# Reading a minibinder interface on a DUF35 protein

The target is a DUF35 domain-containing protein from Actinomycetes.

Target sequence: MTTEPLPLDDLTDPVVLWRASDGEPARLLGSRCRTCDARAFPSRSLCFGCLGTDLEPLALGPAGVLYSYSTVRVSASRAVPYTLGYVDLPEGPRVLAELGGDPDRYRPDQPVHLAVAADGSWSFVPAEEAPHE

Starting binder sequence: RSRREELREALRERARENGYDLEEDFSAPQIEFAIEYLDAQGRGGPATEEDLRFALSLLKAFRGSEMDFYHR

Here is the predicted structure of the unmutated complex.
Amino acid sequence: MTTEPLPLDDLTDPVVLWRASDGEPARLLGSRCRTCDARAFPSRSLCFGCLGTDLEPLALGPAGVLYSYSTVRVSASRAVPYTLGYVDLPEGPRVLAELGGDPDRYRPDQPVHLAVAADGSWSFVPAEEAPHE
Amino acid sequence: RSRREELREALRERARENGYDLEEDFSAPQIEFAIEYLDAQGRGGPATEEDLRFALSLLKAFRGSEMDFYHR
């Protein structure tokens, strides 16, 4: 369990990335409660469903489905434009993520895929734009 | 009262505790985006203190921005 919420500027921090081995696609790392099967991202040490502490790591994605998004085009506090979205992952969690790619190409229910930039930061992009690994 | 109305009320109270009037200080899309975060964090349960803190931090980051929110 994190002791502080991540600031928006740290949303893409690679600390949550995981790979089974070199050469495998990166995934996000969340948690699953062994008692009640509640699934979370980022990882939790206390289950939101049953308040138990018997949790195990859960690898998520890399493919997902875009549920909703927002593109911010005017901001006093950050460089614009930037797009944030909620991505449904097949393992259960709905994840808040930065979305890369052309903001005019997004639509609800679109397939998206985890992408990792050269600097290690991560985002989701339309599945047809995912970099070939 | 629906779950989303309950989450909105909890967020309003948390905002008030921190010196904000939710509906006066934030736009409807900003509020909707933050409520979606709260809705995503737990299945059908009340928002936790940690989740409310993060949702308020999203609102504070969006303050003064122009924002659309697209969902079905």

All structures and outcomes here are computational predictions, not measurements from an assay.

## The binder's strand and central loop

The first mutant changes binder glutamine 41 to leucine, arginine 43 to glutamate and glutamate 66 to aspartate. With these replacements, predicted association with the target deteriorates sharply. In the starting design, Glu66 pairs its backbone with target Val74 and rests against it, while the other two only graze the target. The mutant cannot be placed reliably, so its contacts offer no explanation.

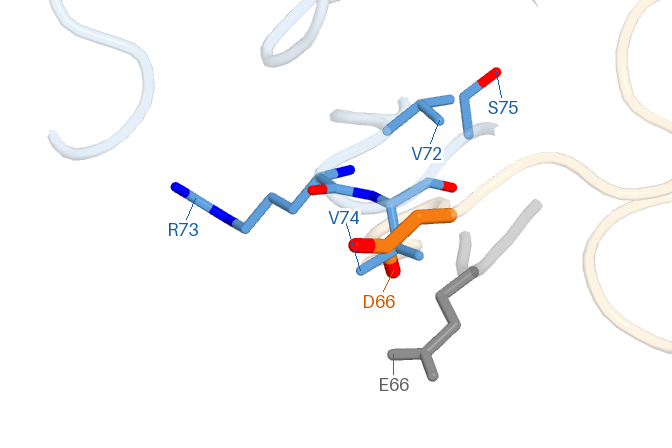
Glutamate 66 to aspartate is overlaid on the starting pose, with the old side chain gray, the new one orange and target Val72 through Ser75 blue. In every panel, a dashed line is a polar contact in that particular model; only those that persist from model to model count as bonds in the text.

Next come glutamate 50 to serine, tyrosine 70 to leucine and histidine 71 to serine. Judged against the current lead, still the starting design, they confer greatly diminished predicted binding. Only binder Tyr70 has substantial contacts to lose, a backbone pairing and packing with target Tyr69. Removing its ring may matter, but no dependable complex emerges to confirm this.

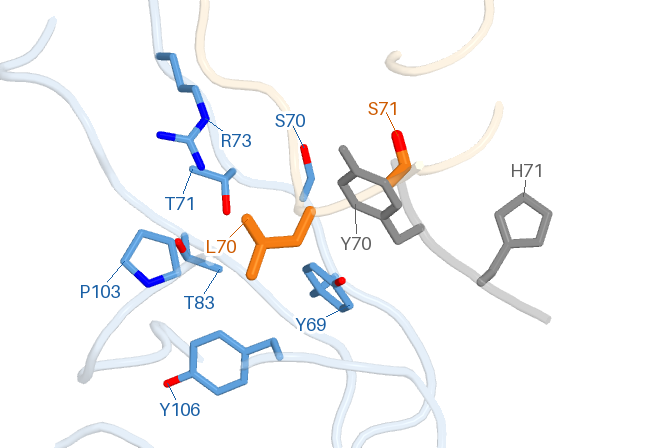
Tyrosine 70 to leucine and histidine 71 to serine are overlaid on the starting pose near target Tyr69, Ser70 and Thr71.

Predicted affinity following glycine 45 to phenylalanine turns out higher. The binder's loop glycine makes no lasting contact, whereas phenylalanine lies against target Phe48 and Gly49. Its ring probably buries nonpolar surface that glycine leaves uncovered. This mutant becomes the current lead.

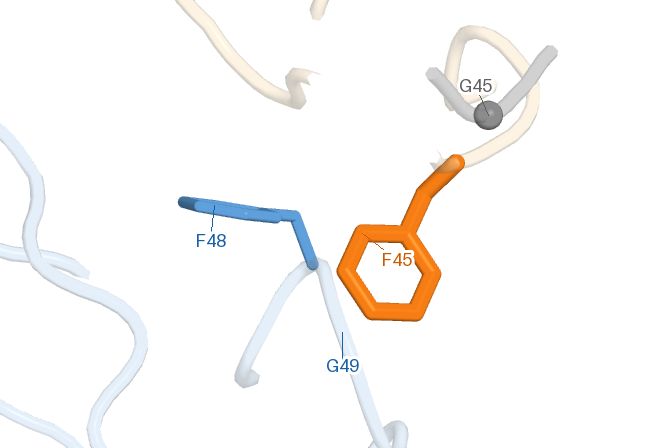
Glycine 45 to phenylalanine is shown beside target Phe48 and Gly49.

## The helices facing the target's sheet

With phenylalanine 33 to tyrosine and tyrosine 37 to methionine, modelled association deteriorates greatly. Both original rings project from the binder's second helix onto target Tyr86 and Leu96, and Phe33 also reaches target Ser70 and Leu84. A buried hydroxyl or a lost ring could be costly on this largely nonpolar patch, but the mutant has no reliable placement.

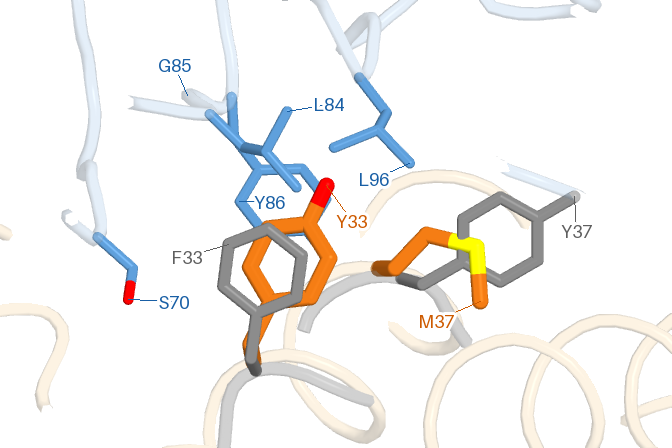
Phenylalanine 33 to tyrosine and tyrosine 37 to methionine are overlaid on the lead's pose near target Leu84, Tyr86 and Leu96.

Against the current lead, glutamate 36 to arginine, alanine 40 to valine and phenylalanine 62 to tyrosine confer much weaker predicted binding. In the lead, binder Glu36 forms a salt bridge with target Arg94, Ala40 sits against that arginine, and Phe62 meets target Val72 and Leu84. Repulsion between arginines is plausible, although the uncertain complex leaves the cause unresolved.

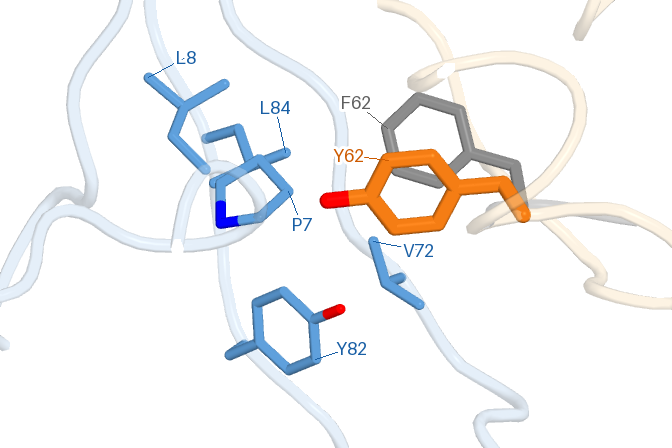
Phenylalanine 62 to tyrosine appears with target Val72, Tyr82 and Leu84.

Computed affinity following alanine 40 to tryptophan and phenylalanine 62 to valine turns out lower. Tryptophan reaches target Pro93 as well as Arg94, but valine scarcely reaches target Val72 and Leu84. The binder shifts, and despite some new contacts, its Asp51 loses a salt bridge to target Arg44. Added bulk at one site, lost bulk at the other, or both may unseat it.

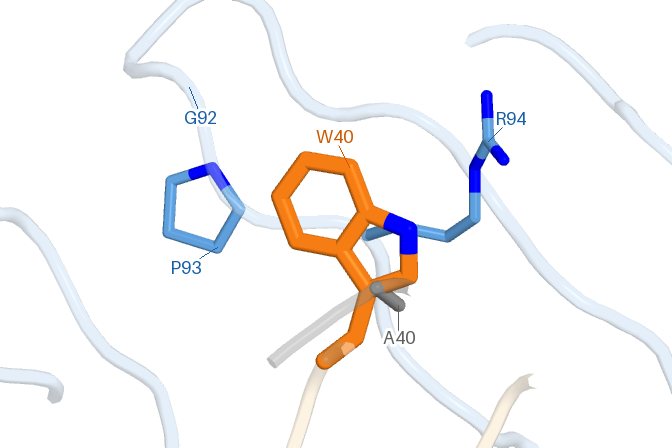
Alanine 40 to tryptophan appears with target Gly92, Pro93 and Arg94.

With phenylalanine 33 to leucine and tyrosine 37 to tryptophan, predicted association deteriorates severely. No trustworthy arrangement replaces the original packing over target Tyr86 and Leu96. Both new residues are hydrophobic, which suggests that this patch depends on shape as well as nonpolar character.

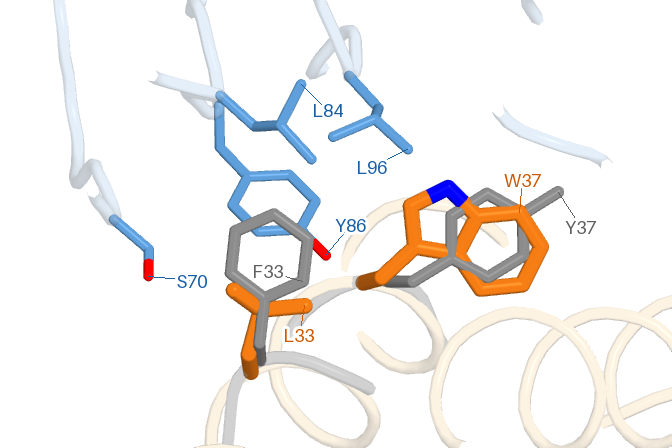
Phenylalanine 33 to leucine and tyrosine 37 to tryptophan are overlaid on the lead's pose near target Leu84, Tyr86 and Leu96.

Compared with the current lead, alanine 61 to glutamate and tyrosine 70 to histidine confer improved predicted binding. Ala61, in the binder's third helix, has no steady partner, whereas glutamate lies along target Leu6, Pro7 and Leu8 and forms a salt bridge with target Arg78. Histidine preserves the backbone pairing and packing with target Tyr69. The new charge pair is an attractive explanation, but neither replacement is tested alone. Both are carried forward.

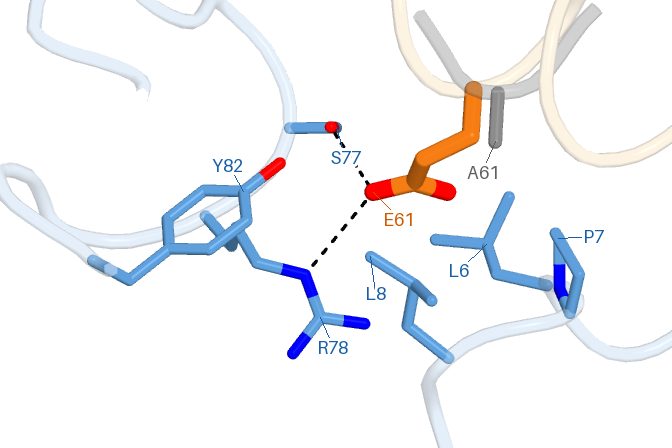
Alanine 61 to glutamate is shown with target Leu6, Pro7, Leu8 and Arg78.

Predicted affinity following tyrosine 37 to threonine and methionine 67 to serine turns out far lower. Binder Tyr37 normally covers target Tyr86 and Leu96, and Met67 leans on target Val72. Small polar side chains would probably cover both patches poorly, though the mutant's position is too uncertain to tell.

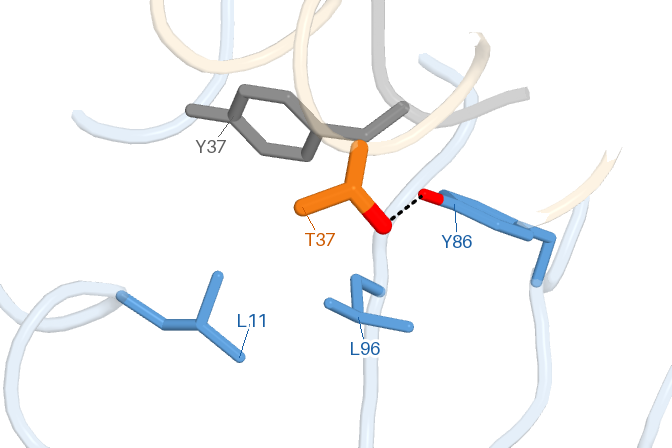
Tyrosine 37 to threonine is shown with target Leu11, Tyr86 and Leu96.

With leucine 58 to lysine, modelled association deteriorates. The leucine, in the binder's third helix, nestles against target Pro7 and Leu8. Lysine finds no stable partner, and neighboring binder Ser57 and Glu61 also lose contact with Pro7. A charged side chain seems ill suited to this nonpolar spot.

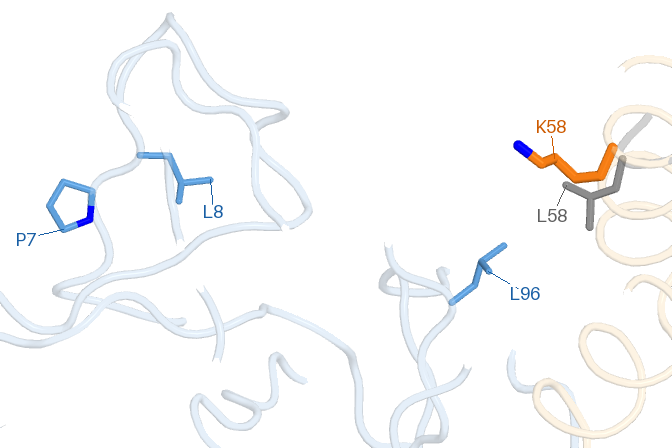
Leucine 58 to lysine appears with target Pro7, Leu8 and Leu96.

## The second helix and adjoining loop

Judged against the current lead, glycine 42 to serine, arginine 43 to glutamine and histidine 71 to leucine confer stronger predicted binding. Binder Arg43 hydrogen-bonds to the backbone of target Gly92 but sits near the like charge of target Arg94. Glutamine instead bonds to the backbone of target Arg39 and rests on target Phe48. Binder positions 42 and 71 make only glancing contact before and after. Relief of repulsion may contribute, although it is not isolated. All three replacements join the lead.

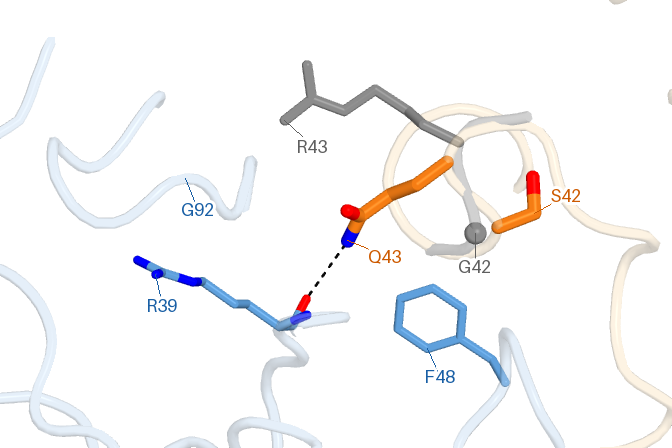
Arginine 43 to glutamine and glycine 42 to serine appear with target Arg39, Phe48 and Gly92.

Computed affinity following phenylalanine 33 to tyrosine, tyrosine 37 to histidine and phenylalanine 45 to leucine turns out much lower. These replacements alter the rings covering target Tyr86 and Leu96 and remove the one beside target Phe48. Without a credible complex, their effects cannot be separated.

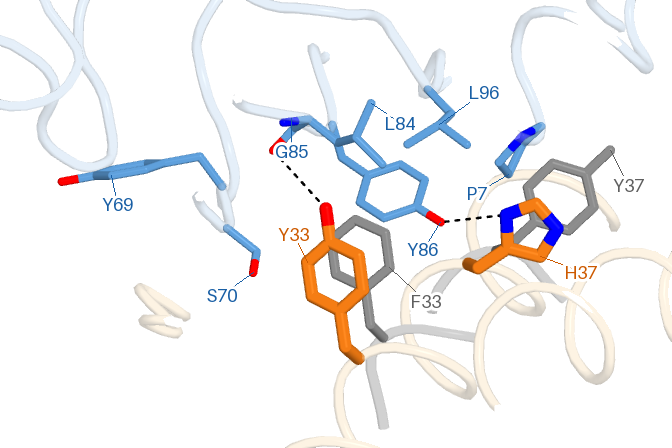
Phenylalanine 33 to tyrosine and tyrosine 37 to histidine appear with target Leu84, Tyr86 and Leu96.

## The strand, tail and interface rim

With methionine 67 to serine alone, predicted association deteriorates. Serine still touches target Val72, but contacts rearrange elsewhere: binder Glu61 gains hydrogen bonds, while Leu58 leaves target Leu8 and Phe62 trades target Leu84 for Val72. Methionine's bulk may help seat the binder. The larger loss when this replacement accompanies tyrosine 37 to threonine suggests that Tyr37 matters too, though the leads differ.

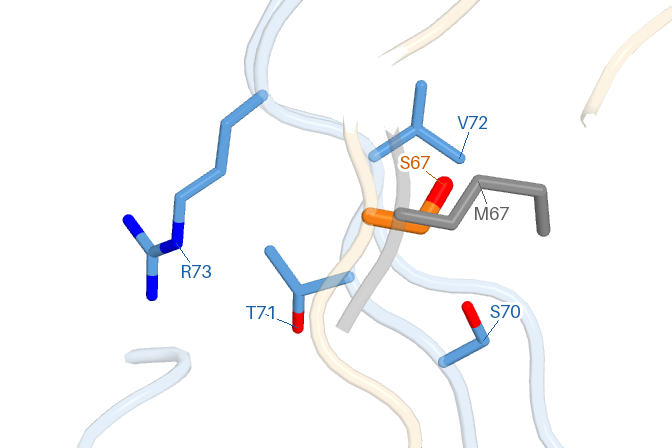
Methionine 67 to serine is shown with target Ser70 through Arg73.

Relative to the current lead, serine 57 to phenylalanine confers essentially no change in predicted binding. Serine only brushes target Pro7, while the ring lies against target Pro5, Pro7 and Leu8. However, binder Leu58 loses its contact with Leu8, so gain and loss may cancel. The replacement is not kept.

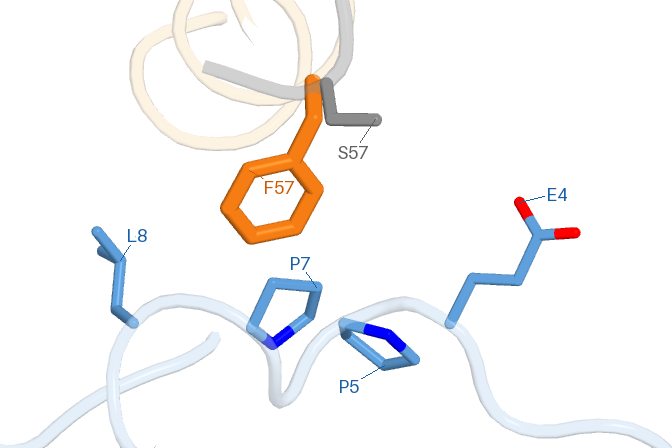
Serine 57 to phenylalanine is shown with target Pro5, Pro7 and Leu8.

Predicted affinity following phenylalanine 69 to threonine and arginine 72 to glutamine turns out lower. Binder position 69 exchanges packing against target Ser70 for a hydrogen bond. At the tail, glutamine still touches target Tyr67 but loses arginine's bond to its backbone, and the salt bridge to target Asp109 becomes a hydrogen bond. The new bonds, which must compete with water, may not repay these losses.

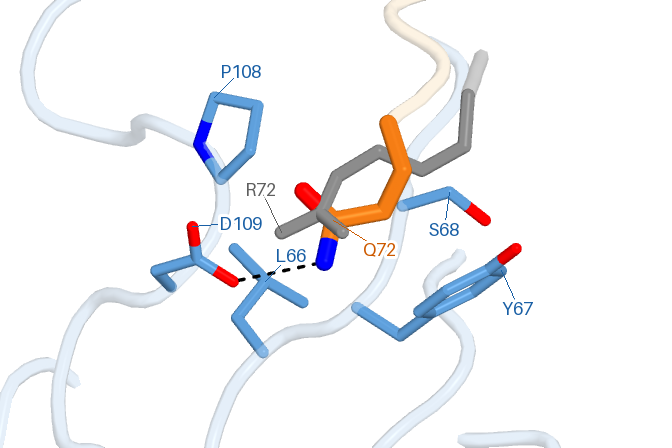
Arginine 72 to glutamine appears with target Tyr67, Pro108 and Asp109.

With glutamate 36 to tyrosine, glutamine 41 to methionine and arginine 72 to tyrosine, modelled association deteriorates greatly. Binder Tyr36 keeps the contacts with target Tyr67 and Tyr86, and Tyr72 settles on target Pro108, but the salt bridges to target Arg94 and Asp109 disappear. Methionine also gives up glutamine's hydrogen bonds to target Arg44 and the Phe41 backbone. Taken together, packing seems a poor substitute for these polar links.

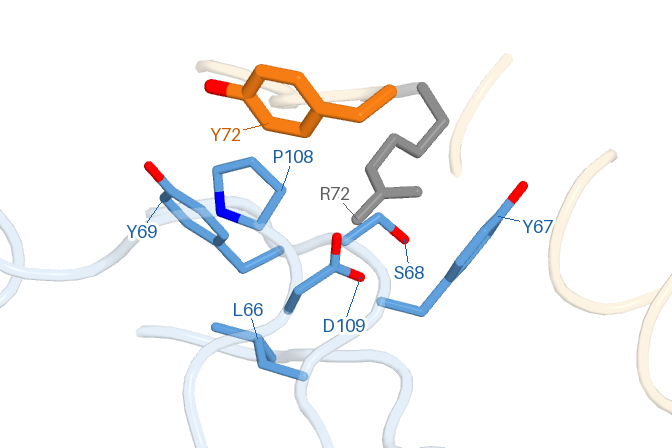
Arginine 72 to tyrosine appears with target Tyr67, Pro108 and Asp109.

## The whole interface

The best design carries glycine 42 to serine, arginine 43 to glutamine, glycine 45 to phenylalanine, alanine 61 to glutamate, tyrosine 70 to histidine and histidine 71 to leucine. Its interface is modelled with confidence, and it is predicted to bind far better than the starting design.

Final binder sequence: RSRREELREALRERARENGYDLEEDFSAPQIEFAIEYLDAQSQGFPATEEDLRFALSLLKEFRGSEMDFHLR

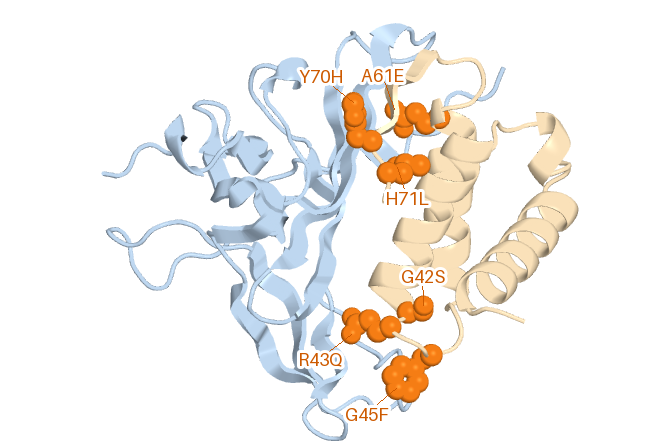
The final complex shows the target in pale blue and the binder in pale orange, with side chains that differ from the start as orange spheres.

The predictions favor a closely fitted hydrophobic core, with binder Phe33, Tyr37, Leu58 and Phe62 covering target Leu8, Leu84, Tyr86 and Leu96. They also favor a ring at binder position 45 beside target Phe48, the one gain traced to a single replacement. The binder's strand pairs its backbone with the target's through positions 66, 68 and 70, with methionine preferred over serine at 67 and either tyrosine or histidine accommodated at 70.

Around this core, the favored designs match charges: binder Glu36, Asp51 and Glu61 face target Arg94, Arg44 and Arg78 respectively, and binder Arg72 faces target Asp109. Neutral glutamines at binder positions 41 and 43 hydrogen-bond to the target's backbone.

The predictions argue against lysine at binder position 58 and show no benefit from a ring at 57. On the less direct evidence of combined replacements, they also discourage reshaping the binder's rings at 33, 37 and 62, giving up its salt bridges, or placing positive charge near target Arg94.